The target was a rhodanese from Aerococcus, a member of a protein family known for sulfur transfer, and the binder was a 115-residue nanobody.

Target sequence: MNQVTIEEFYDIVKADGSVNILDVRPRELYEEGHVPGAVHFPLSEIEDHLDDLDKDQVYYVICHDGKGSKKGTEILDKNGFNAINVEKGVPDYPGELEK

Starting nanobody: QVQLQESGGGLVQAGGSLRLSCAVSGITVSSAFMYWYRQAPGKQRELVAIIHINGRTIYADSAKGRFTISRDNTKNTVYLQMDNLKPEDTAVYYCNALRSGVKYWGQGTQVTVSS

Here is the predicted structure of the unmutated complex.
Amino acid sequence: MNQVTIEEFYDIVKADGSVNILDVRPRELYEEGHVPGAVHFPLSEIEDHLDDLDKDQVYYVICHDGKGSKKGTEILDKNGFNAINVEKGVPDYPGELEK
Amino acid sequence: QVQLQESGGGLVQAGGSLRLSCAVSGITVSSAFMYWYRQAPGKQRELVAIIHINGRTIYADSAKGRFTISRDNTKNTVYLQMDNLKPEDTAVYYCNALRSGVKYWGQGTQVTVSS
Repeated sequence: MNQVTIEEFYDIVKADGSVNILDVRPRELYEEGHVPGAVHFPLSEIEDHLDDLDKDQVYYVICHDGKGSKKGTEILDKNGFNAINVEKGVPDYPGELEK
Repeated sequence: QVQLQESGGGLVQAGGSLRLSCAVSGITVSSAFMYWYRQAPGKQRELVAIIHINGRTIYADSAKGRFTISRDNTKNTVYLQMDNLKPEDTAVYYCNALRSGVKYWGQGTQVTVSS
């Protein structure tokens, strides 16, 4: 699976704030603060909402500690999507978060 | 064995242009996420440009409008066209590939922009 460090991810978001980001954390954590532009896409619901995603796009997958996003990336990979896991998670993100 | 070899650096006056090349062997450039980074003396390495597997390009603010990343699948090569160069663009430029969870780095090519 393809992965980037949280520091590399920060550089990418700074360069293009419109990159596709899927936040797979529970809704409560997402609403407390998330990477700017991230779409809430809970891990437990990924397979139910694959039709909302585009196989021609690239998705960066982030969670709290890297474990949920790794599982989410695996699900997306198995279903033919272009996904990149973000190592670590939102608590380690060096940039400002949005609500 | 995967190898990335940058070339095309050199000394250029401000306002000039250079085209960097990253010749790749051992993997196909269209199957990898390809990056250009640069590192000036005493500074951290910074992102310059990305070309994703699907061909989408992303540019750092310092590169937008002046630099263009592209790839030639026939030559298995990635390019960075750099126009309207400025002294602050002086750095070692690195090619980087991400494929199947592995990162590959070139040795870098020096770009020096004189005022």

The site considered here comprised the target's N-terminal residues, a helix bearing Glu8, Asp11, Ile12 and Ala15, loop stretches from Asp16 to Asn20 and Asp56 to Val58, and the strand residues Tyr60, Asn82 and Ile84. Numbering runs sequentially along each chain and follows no antibody scheme.

All structures and outcomes were computed, and none was confirmed by experiment. Each variant was made from the working design, the best sequence up to that point.

## Variant 1

The nanobody received one substitution in each binding loop: Phe33 to Tyr in CDR1, Tyr59 to Gln in CDR2 and Lys103 to Tyr in CDR3. The variant was predicted to bind worse and was dropped. Neither it nor the starting design could be placed reliably on the target, so contacts offered no explanation.

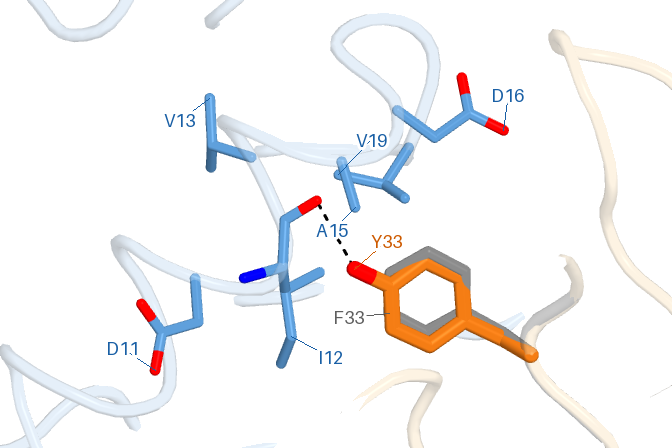
Phe33 to Tyr near target Ile12, Ala15 and Asp16, with the old binder laid onto the new pose, the old side chain gray, the new one orange and target residues blue. Here and below, any dashes link polar atoms that lie close in one sampled model; the text follows the consensus of the predictions, so the two can differ.

## Variant 2

Leu98 to Asn and Lys103 to Trp, both in CDR3, gave a predicted loss. One made an aliphatic position polar, and the other exchanged a positive charge for a large ring. The binding geometry remained uncertain, and the starting sequence was retained.

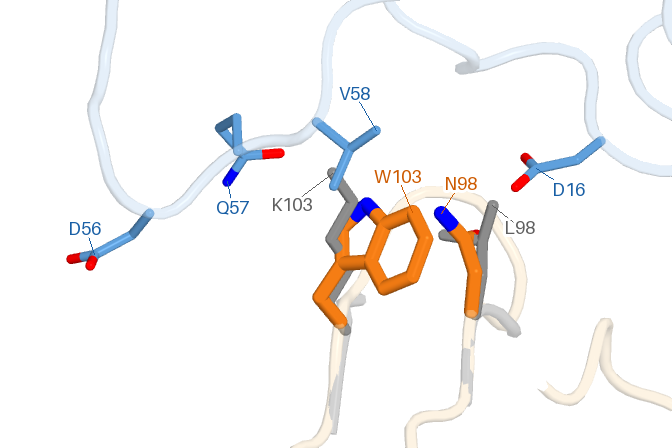
Leu98 to Asn and Lys103 to Trp with target Asp16, Asp56, Gln57 and Val58, the old binder laid onto the new pose.

## Variant 3

Phe33 to Gly in CDR1, with Ile50 to His and Ile58 to Asn in CDR2, was disfavored by the calculation. All three removed hydrophobic surface, but without a dependable complex the loss could not be traced to a contact. The working design stayed the same.

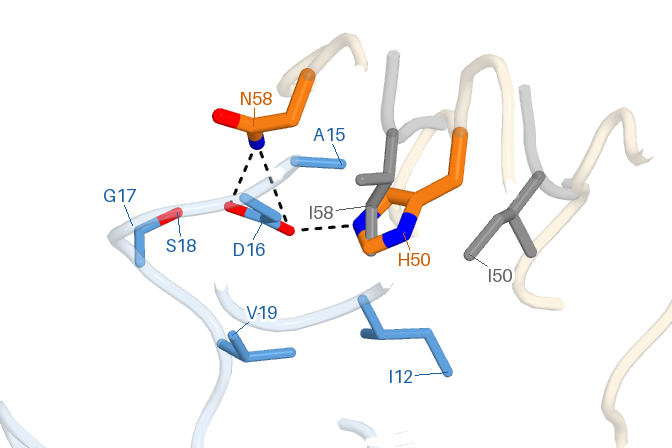
Ile50 to His and Ile58 to Asn near target Ile12, Ala15, Asp16 and Val19.

## Variant 4

With Met34 to Leu in CDR1, and Ile53 to Asn and Ile58 to Val in CDR2, predicted affinity rose. The nanobody now took a defined position, in which its Asn53 hydrogen-bonded to target Asn82. Its Val58 only grazed target Val19, and its Leu34 made no consistent contact.

An amide can form hydrogen bonds that an isoleucine side chain cannot, which made Asn53 a plausible contributor, although its effect was not isolated. All three substitutions entered the working design.

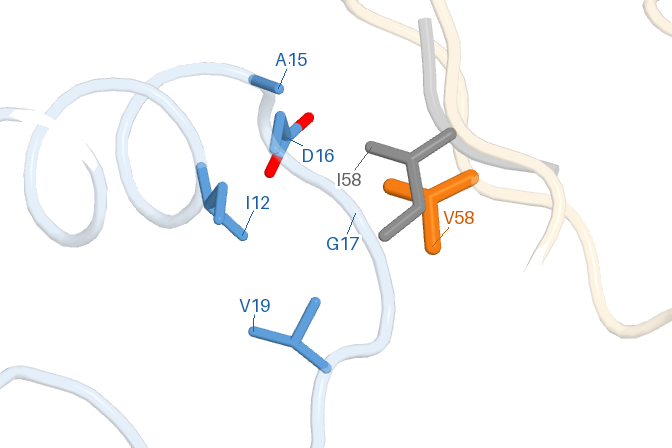
Ile58 to Val beside target Ile12, Ala15, Asp16 and Val19.

## Variant 5

Two CDR2 reversions, Asn53 to Ile and Val58 to Ile, were combined with Lys103 to Ser in CDR3. The predicted loss was large, and the variant was discarded. In the working design, Asn53 had bonded to target Asn82 and Lys103 had formed a salt bridge with target Glu8. Removing both polar links may explain why the complex was no longer well defined.

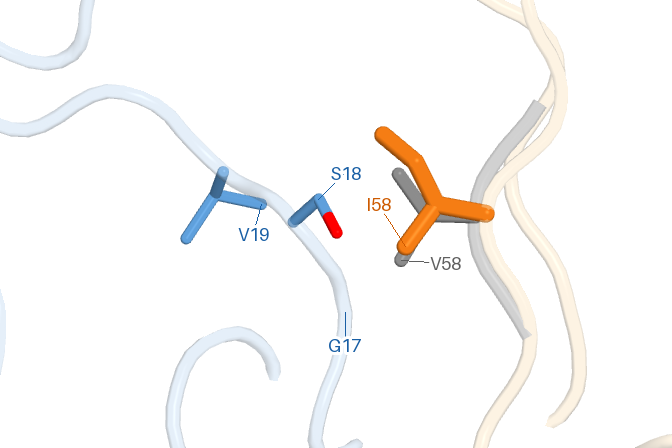
Val58 to Ile near target Gly17, Ser18 and Val19, with the variant laid onto the earlier design's pose.

## Variant 6

Val58 to Ile, now paired with Ser100 to Glu in CDR3, produced a predicted gain and both were carried forward. Where valine had brushed target Val19, the larger isoleucine packed against target Ala15 and Asp16, perhaps fitting the end of the helix better. Glu100 kept the hydrogen bond that serine had made to target Asn2, which used the nanobody's backbone.

The gain came despite two lost contacts: packing between nanobody Phe33 and target Asn2, and a backbone hydrogen bond between nanobody Gly101 and target Met1. It also suggested that Ile58 had not been the main liability in variant 5.

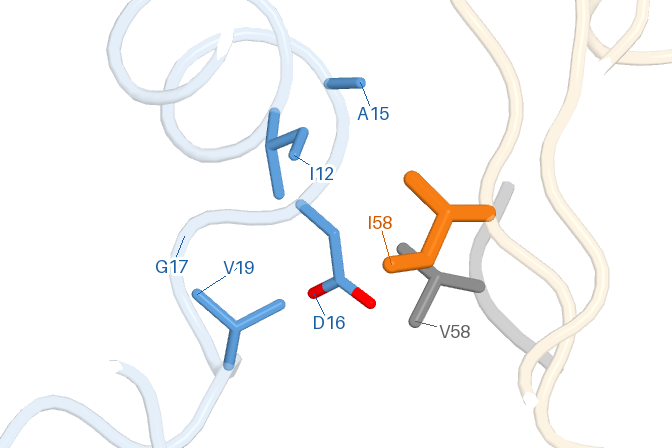
Val58 to Ile beside target Ile12, Ala15, Asp16 and Val19.

## Variant 7

After Ile50 to Asp and Arg56 to Met in CDR2, predicted affinity fell sharply, and neither was kept. Ile50 had rested against target Ile12, a nonpolar neighbor poorly suited to a carboxylate. Arg56 had formed a salt bridge with target Asp16, hydrogen-bonded to the side chain and backbone of target Ser18, and lain against target Val19. Methionine could replace the packing at most, which probably contributed to the loss of a defined binding geometry.

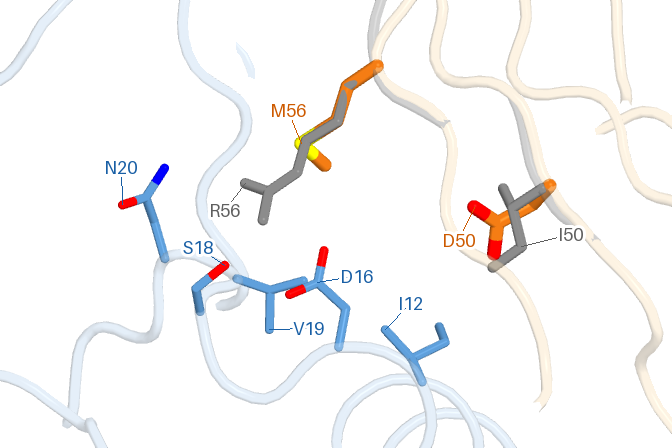
Ile50 to Asp and Arg56 to Met with target Ile12, Asp16, Ser18 and Val19, the variant laid onto the earlier design's pose.

## Variant 8

The calculation strongly disfavored Tyr35 to Met in CDR1 with His52 to Tyr in CDR2. Tyr35 had made only glancing contact with target Val4, whereas His52 had packed against target Val58 and Tyr60 and hydrogen-bonded to the latter. Tyrosine may have been too long to reproduce that arrangement, but the rejected variant gave no reliable complex in which to check.

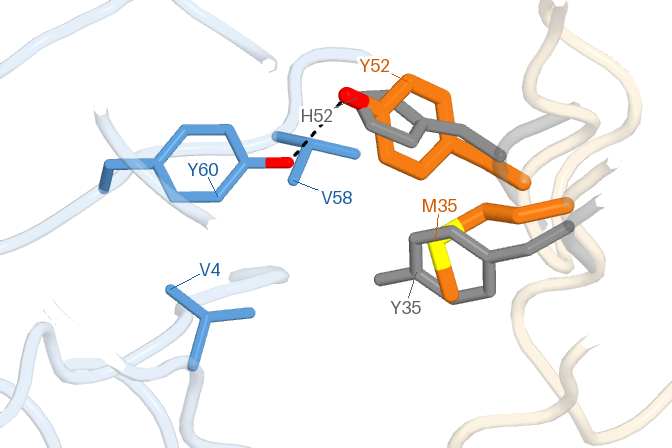
Tyr35 to Met and His52 to Tyr near target Val4, Val58 and Tyr60.

## Variant 9

A single CDR3 substitution, Gly101 to Val, caused a large predicted loss. The glycine backbone had hydrogen-bonded to target Asn2, and with valine the nanobody had no settled position. Glycine permits backbone angles and close approaches that a branched residue resists, so the loop probably needed its flexibility or small size. Glycine was retained.

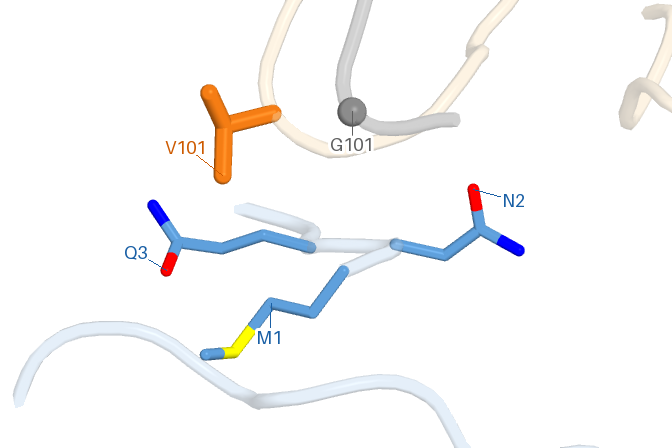
Gly101 to Val beside target Met1, Asn2 and Gln3.

## Variant 10

A variant carrying Asn53 to Thr, Asn54 to Gly and Tyr59 to Glu, all in CDR2, was predicted to bind far worse and was set aside. Asn53 had bonded to target Asn82 and Asn54 to the backbone of target Asp56, while Tyr59 had only skimmed target Ala15. The variant's placement was uncertain. Loss of the two amides was a plausible cause, as was added negative charge near an acidic surface.

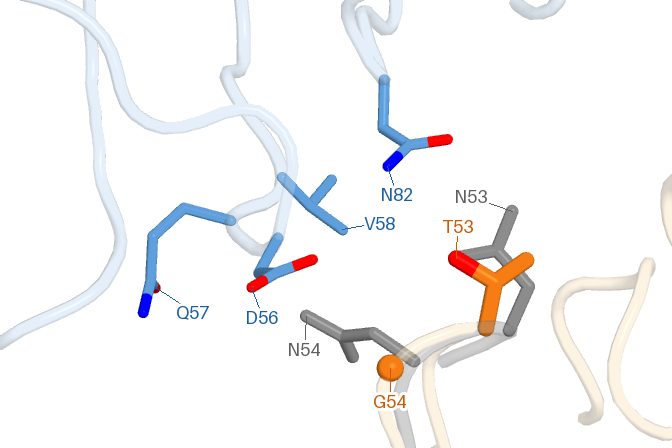
Asn53 to Thr and Asn54 to Gly near target Asp56, Gln57, Val58 and Asn82.

## Variant 11

Asn54 to Asp in CDR2 and Leu98 to Ile in CDR3 lowered predicted affinity steeply, leaving no dependable complex. Aspartate resembles asparagine in shape, but it cannot donate a side-chain hydrogen bond to the backbone of target Asp56 and might be repelled by that residue's charge. Isoleucine branches closer to the backbone than leucine and may have disturbed the packing of Leu98 against target Asn2. Neither was kept.

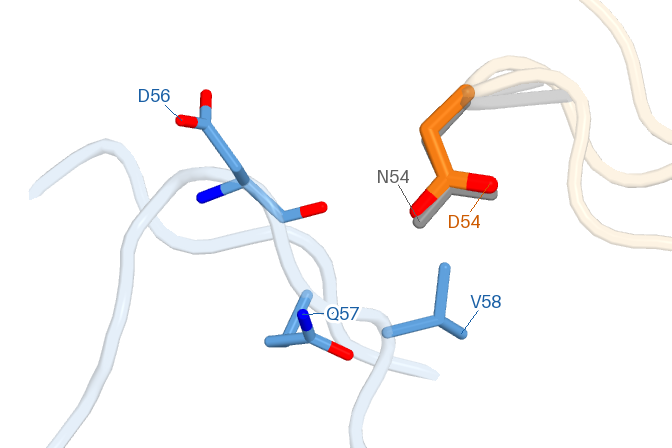
Asn54 to Asp near target Asp56, Gln57 and Val58, with the variant laid onto the earlier design's pose.

## Variant 12

Asn53 to Asp and Arg56 to Phe in CDR2 brought a large predicted loss and were rejected. Phenylalanine could supply neither arginine's salt bridge to target Asp16 nor its hydrogen bonds to target Ser18, and aspartate altered the partner of target Asn82. Together they made CDR2 more negative opposite an acidic site, a possible reason why no clear binding mode emerged.

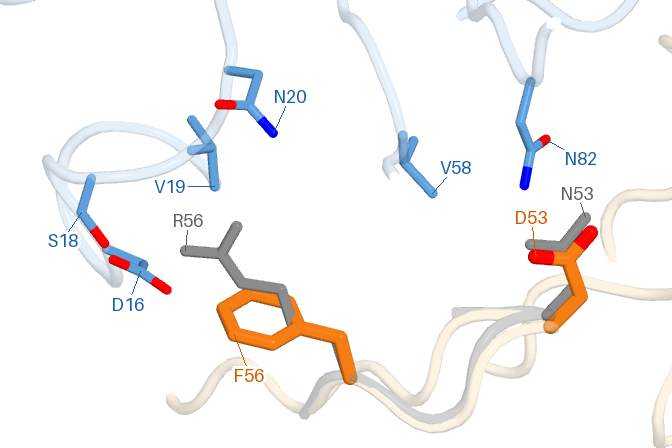
Asn53 to Asp and Arg56 to Phe with target Asp16, Ser18, Val19 and Asn82, the variant laid onto the earlier design's pose.

## Variant 13

Arg99 to Thr, alone in CDR3, was favored by the calculation and joined the working design. Both residues made only marginal contact with target Asn2, so the contacts did not explain the gain. A shorter, neutral side chain may simply have suited the loop better.

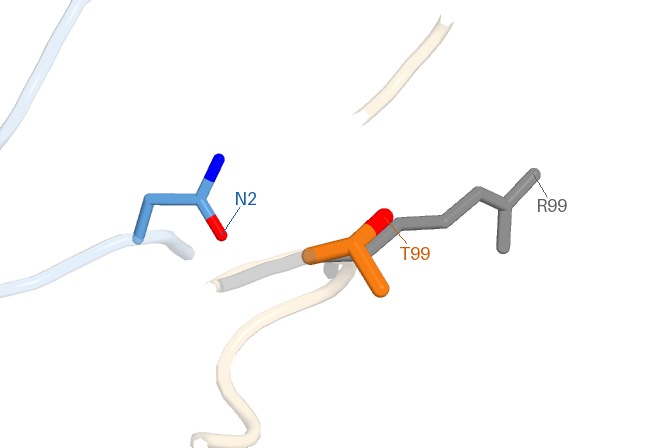
Arg99 to Thr beside target Asn2.

## Variant 14

Lys103 to Glu reversed a charge in CDR3, and predicted affinity fell sharply. The salt bridge with target Glu8 gave way to two negative groups lying close together. Because this substitution stood alone, it offered good evidence that the calculation favored a positive partner for that helix residue. Lysine stayed.

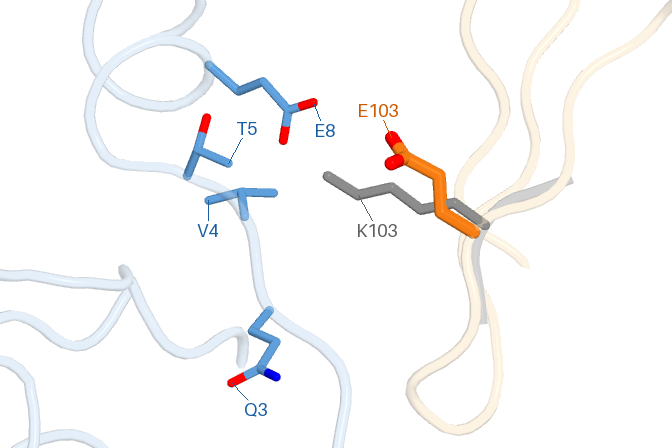
Lys103 to Glu near target Gln3, Val4, Thr5 and Glu8.

## Variant 15

Asn54 to Leu in CDR2 with Gly101 to Pro in CDR3 was strongly disfavored by the calculation and was dropped. Leucine had no polar side-chain group to bond with the backbone of target Asp56. Proline, which is rigid and lacks a backbone NH, replaced the glycine that had bonded to target Asn2. Either change could have cost the nanobody its defined position.

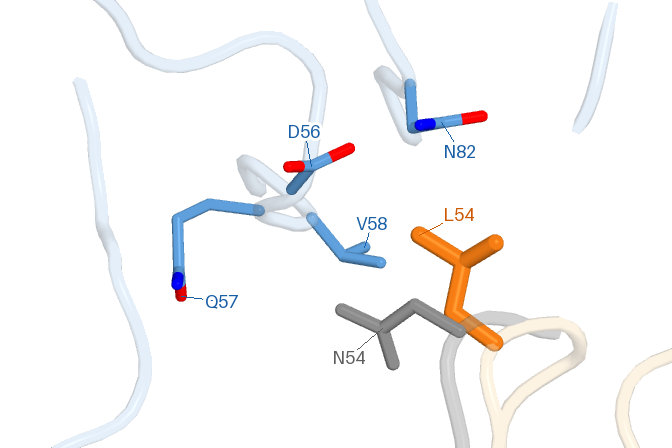
Asn54 to Leu near target Asp56, Gln57, Val58 and Asn82.

## Variant 16

With Asn53 to Ile in CDR2 and Val102 to Gly in CDR3, the nanobody was predicted to bind far worse. The hydrogen bond to target Asn82 dwindled to a light touch, while position 102 made no consistent contact before or after.

Changes also appeared elsewhere. Nanobody Arg56 lost its bond to the backbone of target Ser18, and nanobody Leu98 and Gly101 lost their packing and hydrogen bond, respectively, with target Asn2. Nanobody Glu100 now lay against target Met1 and near the like charge of target Asp77. This pattern suggested a wider shift of the interface, and neither substitution was kept.

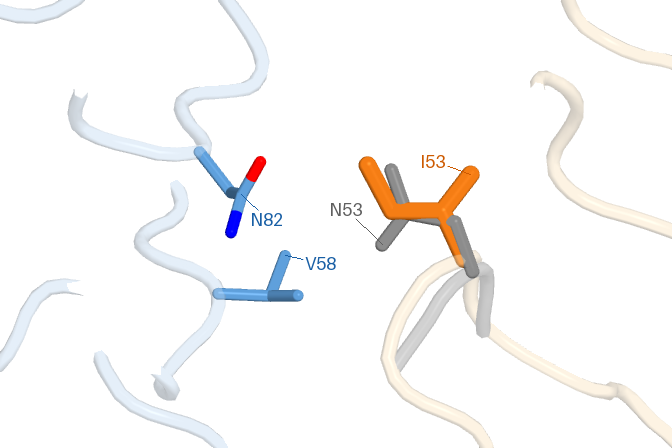
Asn53 to Ile beside target Val58 and Asn82.

## Variant 17

Asn53 to Pro and Ile58 to Val in CDR2, with Glu100 to Ser in CDR3, gave a large predicted loss. Proline made no bond to target Asn82 and merely brushed target Val58. The nanobody's Val58 still packed against target Asp16 but no longer against Ala15, and its Ser100 preserved the backbone bond to target Asn2. Weaker CDR2 contacts were thus the likelier explanation, and the working design was unchanged.

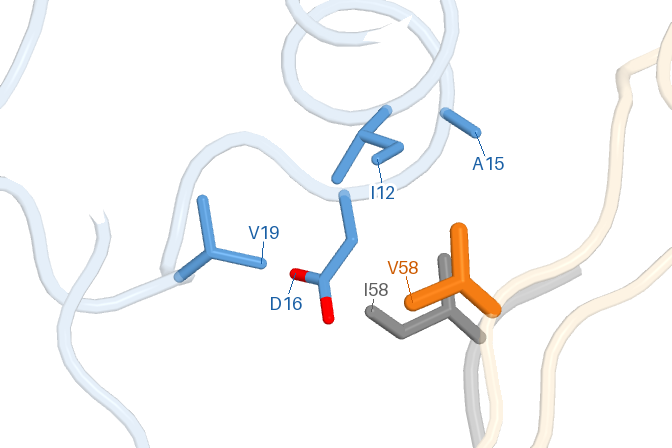
Ile58 to Val beside target Ile12, Ala15, Asp16 and Val19.

## Variant 18

Ile50 to Phe and Ile58 to Val, both in CDR2, greatly reduced predicted affinity and were discarded. Both positions stayed hydrophobic, yet the nanobody could no longer be placed reliably. Shape probably mattered: a ring could have crowded target Ile12, while valine offered less surface to target Ala15 and Asp16.

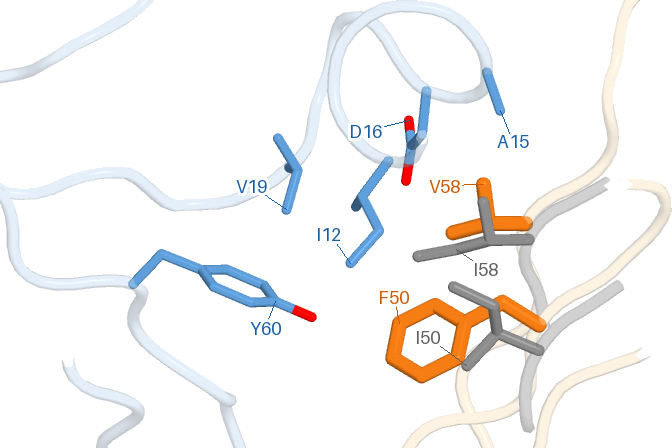
Ile50 to Phe and Ile58 to Val near target Ile12, Ala15, Asp16 and Tyr60.

## Variant 19

Phe33 to Leu in CDR1, Tyr59 to Arg in CDR2 and Glu100 to Tyr in CDR3 produced a large predicted loss and were not adopted. Phe33 had covered target Val58 and Ile84, a nonpolar patch that leucine might fill less well. Tyr59 had scarcely reached target Ala15, and Glu100 had bonded to target Asn2 through its backbone. With no trustworthy complex for the variant, the three effects could not be separated.

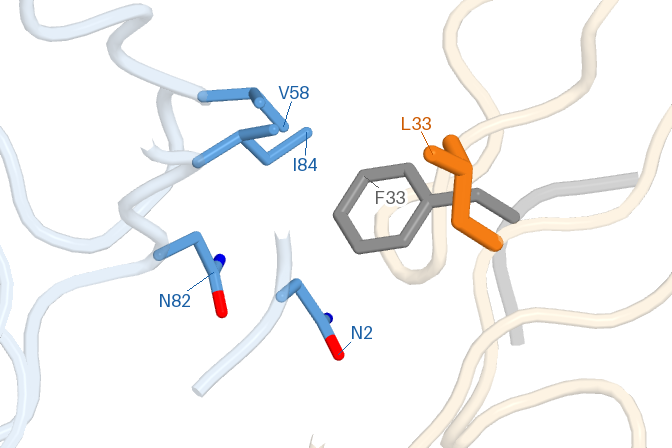
Phe33 to Leu near target Asn2, Val58, Asn82 and Ile84.

## The resulting design and the target's preferences

The best design was variant 13, which had a confidently modelled interface and was predicted to bind far better than the start. It carried Met34 to Leu, Ile53 to Asn, Arg99 to Thr and Ser100 to Glu, with position 58 restored to isoleucine.

Final nanobody: QVQLQESGGGLVQAGGSLRLSCAVSGITVSSAFLYWYRQAPGKQRELVAIIHNNGRTIYADSAKGRFTISRDNTKNTVYLQMDNLKPEDTAVYYCNALTEGVKYWGQGTQVTVSS

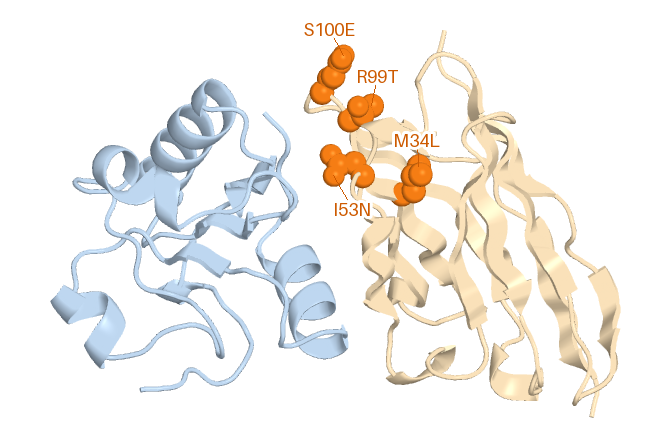
The final complex, with the target pale blue, the nanobody pale orange and side chains that differ from the start shown as orange spheres.

The predictions favored an interface centered on the nanobody's CDR2, with hydrogen-bonding side chains of moderate size: His52 for target Tyr60, Asn53 for target Asn82 and Asn54 for the backbone of target Asp56. The favored design also met acidic groups with positive ones, pairing Arg56 with target Asp16 and Lys103 with target Glu8.

Nonpolar contacts came from the aromatic Phe33 over target Val58 and Ile84, and from the aliphatic Ile50 and Ile58 along the target helix. In the framework, Leu47 packed against target Asp11 and Ile12, and Lys64 hydrogen-bonded to the backbone of target Ala15. CDR3 held target Asn2 through Leu98 and the backbones of Glu100 and Gly101, with threonine preferred to arginine at position 99.

The clearest things to avoid, each disfavored by the calculation on its own, were a negative charge at nanobody position 103 and valine in place of Gly101. Combined substitutions argued less directly against removing the amides at 53 and 54, neutralizing Arg56, enlarging His52, or placing a charge or a bulky ring at position 50.